A surface that sets exposed hydrocarbon among charged groups poses a double problem: a binder must cover the nonpolar parts without stranding a charge away from water. The site studied here, on the abortive infection protein AbiEi from Bifidobacterium longum (possibly a single domain of it), was of this kind, and the binder was a nanobody. All structures and binding outcomes were computational estimates, and none was measured.

Target sequence: MSTRATEAESVLKEHMGYLPVSEMERRGVSRTEISRFVREAKLEKAAKGLYVSPNAESDPLFELQYRYPKAIFFA

Starting nanobody: QVQLVESGGGLVQTGDSLRLSCAASGRVSGYRFLGWFRQAPGKERELVAAIERKRDTAYYADFAKGRFTISRDNAKNMLYLRMSSLKPEDTAVYYCAALNLQGDEDDDDPDEYWGQGTQVTVSS

Residues are numbered sequentially along each chain, without an antibody numbering scheme. Each step edited the baseline, the best design up to that point.

The first step, D109F, replaced a CDR3 aspartate that had no stable contact with the target. The edit was computed to be favorable and entered the baseline. The phenylalanine made no lasting contact either, so the interface offered no direct explanation.

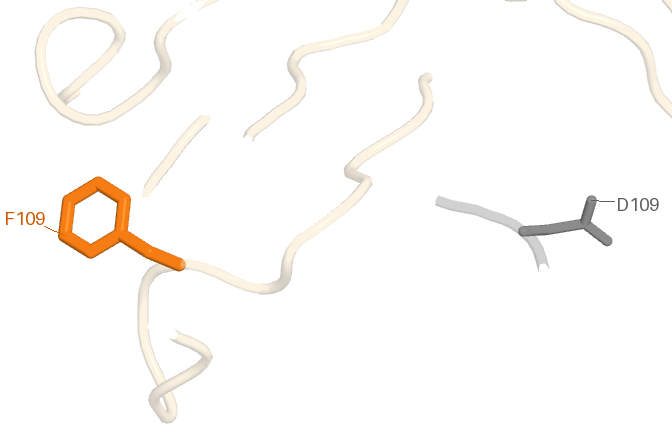
D109F, with the old binder overlaid on the new pose and no target residue near enough to draw; close-ups show old side chains in gray, new ones in orange and target residues in blue. Throughout, dashed lines are the polar contacts of just the one model drawn; the description keeps to bonds found in a majority of the models.

The second step paired F33I, in CDR1, with D104R, in CDR3. F33 had rested on target L64, while D104 had only grazed target K45. The variant was predicted to bind far worse and could not be placed reliably. Losing the ring or bringing arginine near a lysine might have been responsible, but the effects were inseparable.

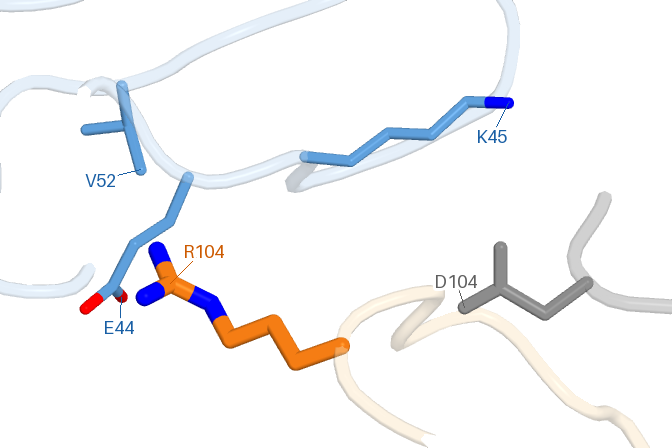
D104R overlaid on the baseline pose, with target E44, K45 and V52.

Next came E52Y and G103F, at a CDR2 glutamate that skimmed target P60 and a CDR3 glycine with no regular partner. This was a better predicted binder, and both edits were kept. Y52 lay against P60, and F103 brushed target K45. Binder R32 gained a salt bridge to target E44, while binder L101 lost its backbone hydrogen bond to target K48. Aromatic rings pack well on proline, but this step could not apportion the credit.

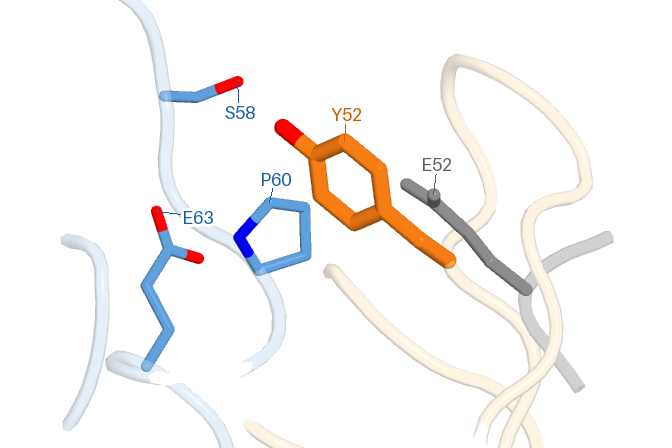
E52Y with target S58, P60 and E63.

Y52N and D111T then altered the tyrosine on target P60 and a CDR3 aspartate that paired with target K45 and lay against K48. The combination was computed to be strongly unfavorable, and no dependable pose emerged. Lost packing, lost charge pairing or both could have accounted for it.

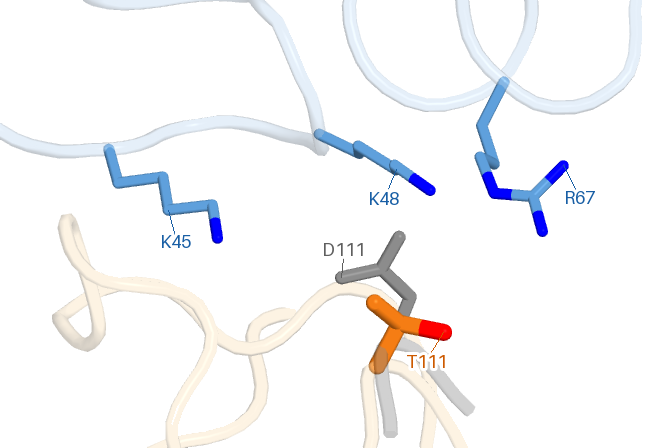
D111T overlaid on the baseline pose, with target K45, K48 and R67.

F33A removed a ring that by then covered target P60, E63 and L64. The variant was a much poorer predicted binder. Alanine kept no consistent contact, and although binder Y52 reached E63 and L64, binder L99 and N100 lost interactions. The ring apparently both covered the target helix and supported neighboring contacts.

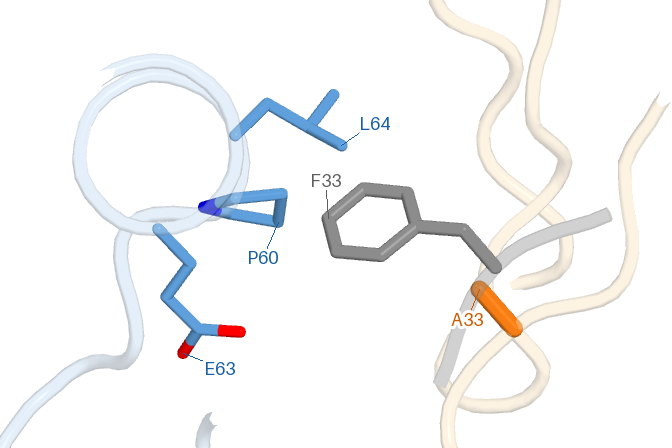
F33A with target P60, E63 and L64.

L99V shortened a CDR3 leucine that leaned on target Y68. The edit was computed to be highly unfavorable. Valine scarcely reached the tyrosine, and binder N100 came away from target A46 and A47. Nonpolar character alone seemed insufficient without the reach of leucine.

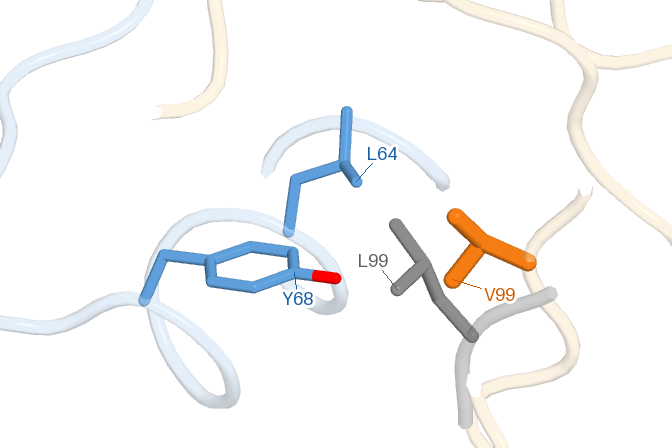
L99V with target L64 and Y68.

The following step combined A58S, at a CDR2 residue just touching target F74 and A75, with L99S, again at the leucine on target Y68. The design was predicted to bind much worse. Binder S58 remained peripheral, S99 only grazed target R67, and binder N100 again lost A46 and A47. The resemblance to L99V pointed toward position 99, although A58S was never tested alone.

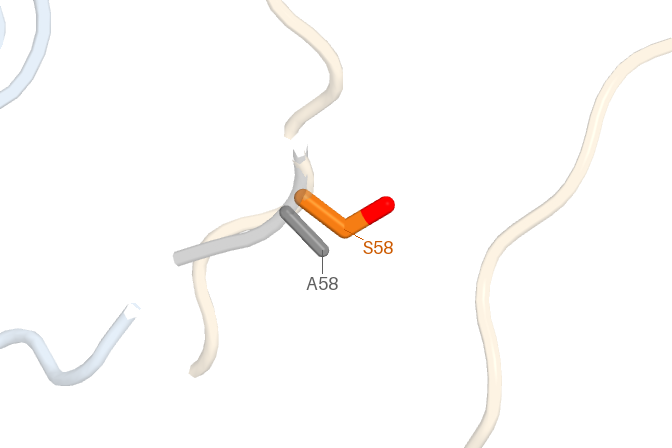
A58S, with no target residue near enough to draw.

Y59F removed the hydroxyl from a CDR2 tyrosine lying on target P60, L61, L64 and A75. The result was a better predicted binder and became the baseline. Phenylalanine retained the proline and leucines, and met target F73 in place of A75. A hydroxyl is costly to bury without a partner, so this nonpolar patch probably suited the plain ring.

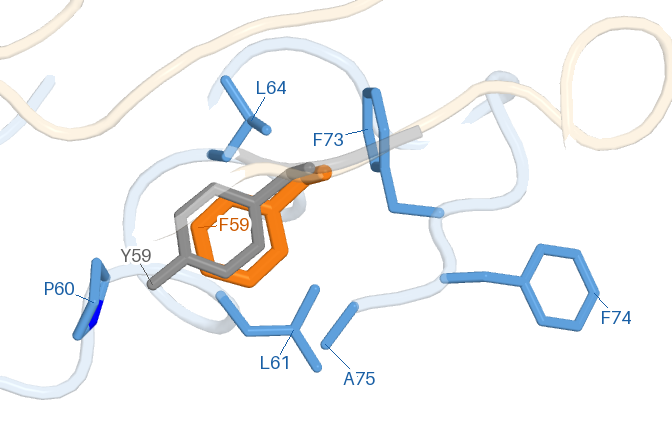
Y59F with target P60, L61, L64, F73, F74 and A75.

R32K changed a CDR1 arginine that formed salt bridges with target E44 and E63 and rested on A46. Despite conserving the charge, it was computed to be markedly unfavorable. Lysine held only E63. The longer arginine, with its broad guanidinium group, was probably needed to span the glutamates.

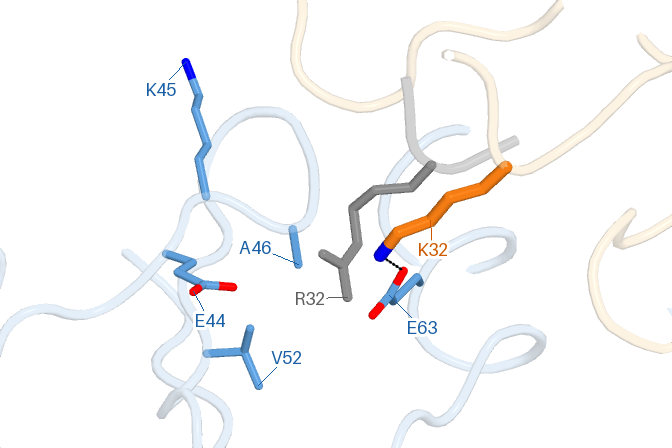
R32K with target E44, K45, A46, V52 and E63.

Y52D replaced a tyrosine that now hydrogen-bonded to target S58 as well as lying against it and P60. The variant was predicted to bind far worse. Aspartate made only glancing contact with P60, and binder R32 lost target E44 and A46. A short acid presumably covered the proline poorly and may have been repelled by nearby target E63.

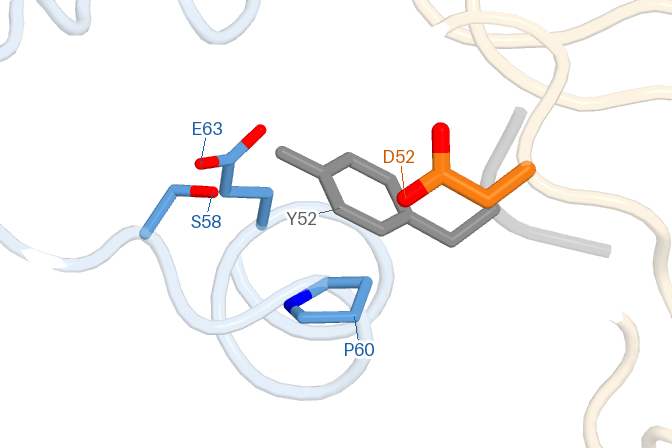
Y52D with target S58, P60 and E63.

F103Y added a hydroxyl to the ring that brushed target K45. The edit was computed to be roughly neutral, and the baseline kept phenylalanine. Tyrosine touched K45 just as lightly, suggesting a marginal position where the hydroxyl mattered little.

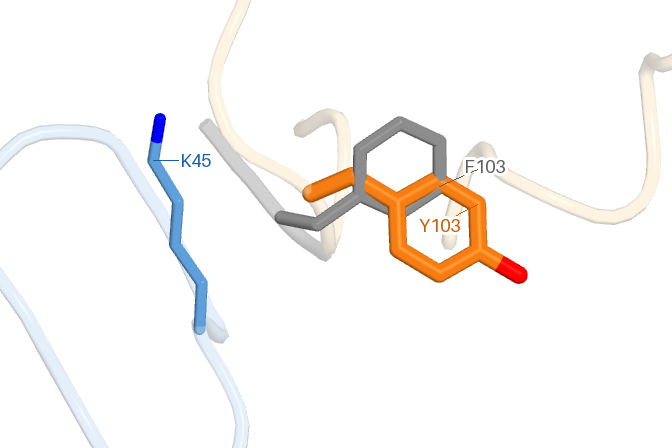
F103Y with target K45.

F33W enlarged the ring on target P60, E63 and L64, while D111V removed an aspartate then paired with target K45 and R67. Together they gave a far poorer predicted binder with no trustworthy pose. Crowding by tryptophan and the loss of salt bridges were both plausible causes.

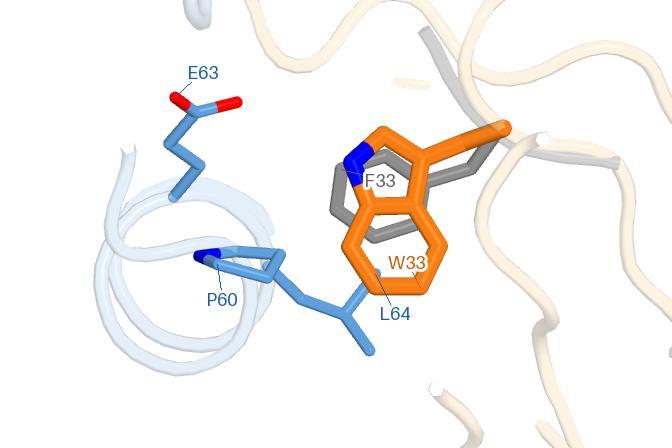
F33W overlaid on the baseline pose, with target P60, E63 and L64.

N100D altered a CDR3 asparagine that hydrogen-bonded to the backbone of target A46 and E63 and nestled against A47 and R67. The edit was computed to be strongly unfavorable, and the complex could not be modeled with confidence. Aspartate has nearly the same shape but lacks the amide hydrogens, so it probably could not satisfy backbone carbonyls.

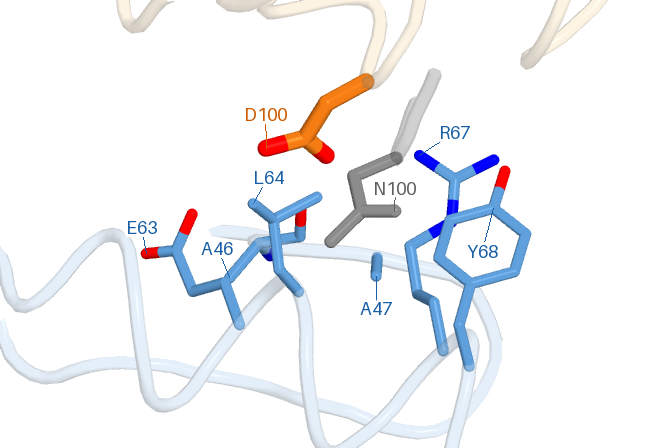
N100D with target A46, A47, E63, L64, R67 and Y68.

N100I put a hydrocarbon in place of the same backbone-binding amide. This variant was predicted to bind much worse. Isoleucine fitted against target A46, A47 and R67, but the hydrogen bonds were gone. Filling the space evidently did not compensate for them.

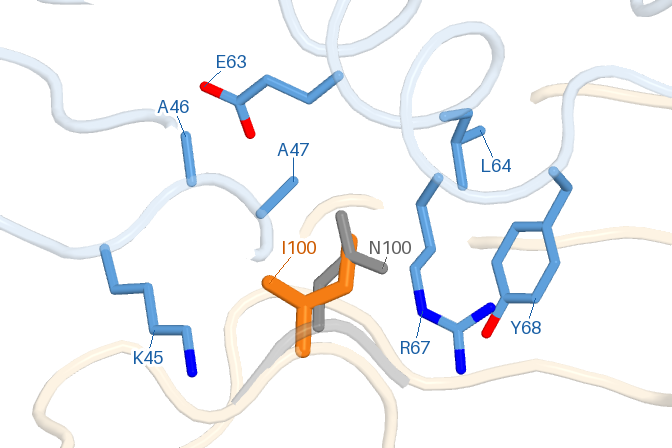
N100I with target K45, A46, A47, E63, L64, R67 and Y68.

Y52E and F103G restored the starting residues in place of the tyrosine on target S58 and P60 and the phenylalanine near target K45. The reversal was computed to be highly unfavorable. E52 still lay on P60 but lacked the hydrogen bond to S58, G103 skimmed target K48, and binder R32 lost target E44. The parallel with Y52D implicated position 52, without excluding a contribution from 103.

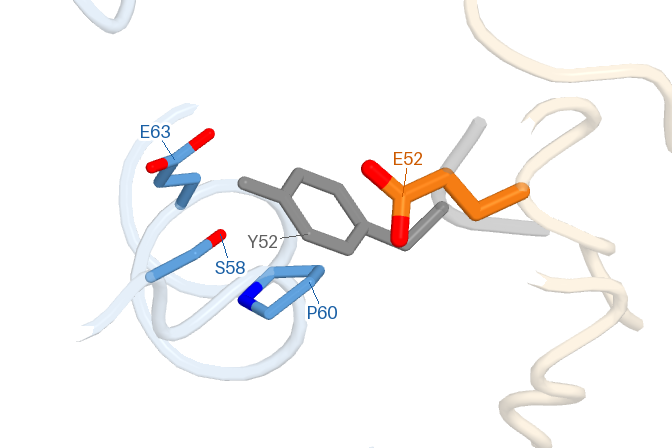
Y52E with target S58, P60 and E63.

R32Y substituted a ring for the arginine linking target E44 and E63. It yielded a much poorer predicted binder. Tyrosine stayed on target A46 and hydrogen-bonded to the backbone of K45, but these neutral contacts seemed a weak substitute for salt bridges.

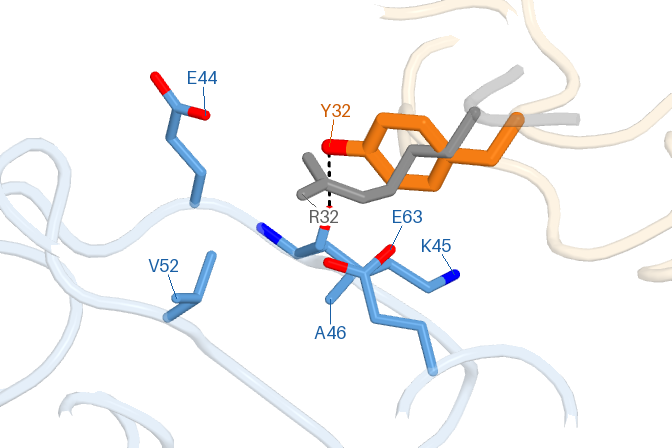
R32Y with target E44, K45, A46, V52 and E63.

R32D reversed the charge facing those same glutamates. The design was predicted to bind far worse. Aspartate found no stable partner, and binder Y52 lost its hydrogen bond to target S58. Short reach and like-charge repulsion were the likely causes.

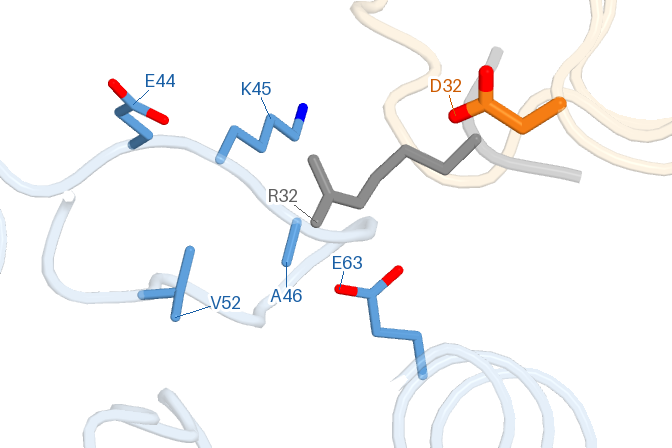
R32D with target E44, K45, A46, V52 and E63.

E112L replaced a CDR3 glutamate that lay along target R67 and Y68, making a salt bridge to the former and a hydrogen bond to the latter. The edit was computed to be strongly unfavorable and left no reliable pose. Leucine could supply neither polar interaction, which probably explained the loss.

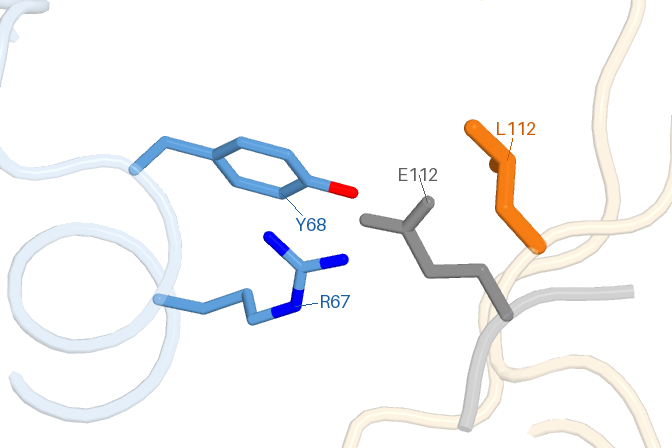
E112L with target R67 and Y68.

N100G removed the side chain from the asparagine bonded to the backbone of target A46 and E63. This was a far poorer predicted binder. Glycine only grazed target A46 and R67, and binder L99 slipped off target Y68. As with aspartate and isoleucine, the missing amide was the likely cause, perhaps compounded by a more flexible loop.

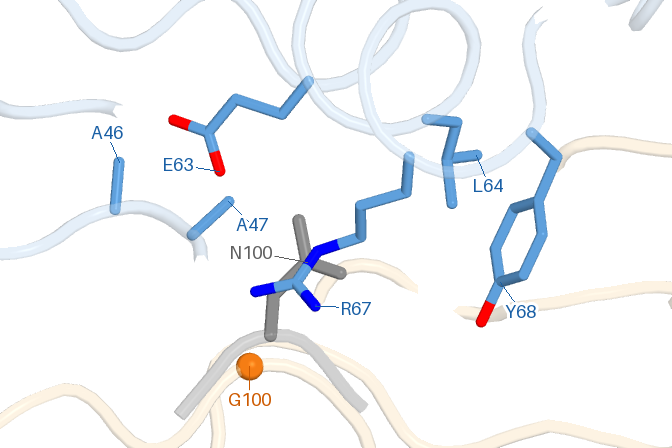
N100G with target A46, A47, E63, L64, R67 and Y68.

The best design overall carried E52Y, Y59F, G103F and D109F. It was predicted to bind far better than the starting nanobody, and its interface was modeled with confidence.

Final nanobody: QVQLVESGGGLVQTGDSLRLSCAASGRVSGYRFLGWFRQAPGKERELVAAIYRKRDTAFYADFAKGRFTISRDNAKNMLYLRMSSLKPEDTAVYYCAALNLQFDEDDDFPDEYWGQGTQVTVSS

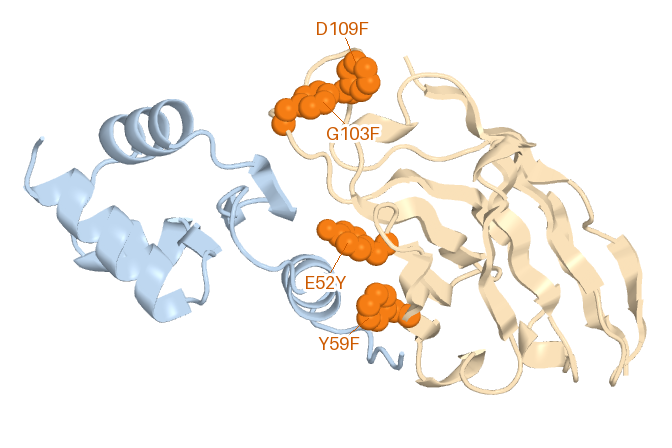
The final complex, with the target in pale blue, the binder in pale orange and side chains that differ from the start as orange spheres.

For this target, the predictions favored a nonpolar center flanked by closely matched polar groups. At the center, they favored phenylalanine at binder positions 33 and 59 over target P60 and L64, tyrosine at 52 against target S58 and P60, and leucine at 99 reaching target Y68. Around it, they favored arginine at 32 between target E44 and E63, asparagine at 100 against the target backbone, and glutamate at 112 beside target R67 and Y68. Binder D111 paired with target K45 and R67, though it was never edited alone, and the untested framework residues Y60 and D62 made backbone hydrogen bonds to target F74 and I72. Position 103 accepted either phenylalanine or tyrosine. The predictions argued against smaller side chains at 33 and 99, acids at 32, 52 and 100, a hydroxyl on the ring at 59, and hydrocarbons in place of the polar groups at 100 and 112. Even conservative exchanges were disfavored where they gave up reach or a hydrogen-bond donor.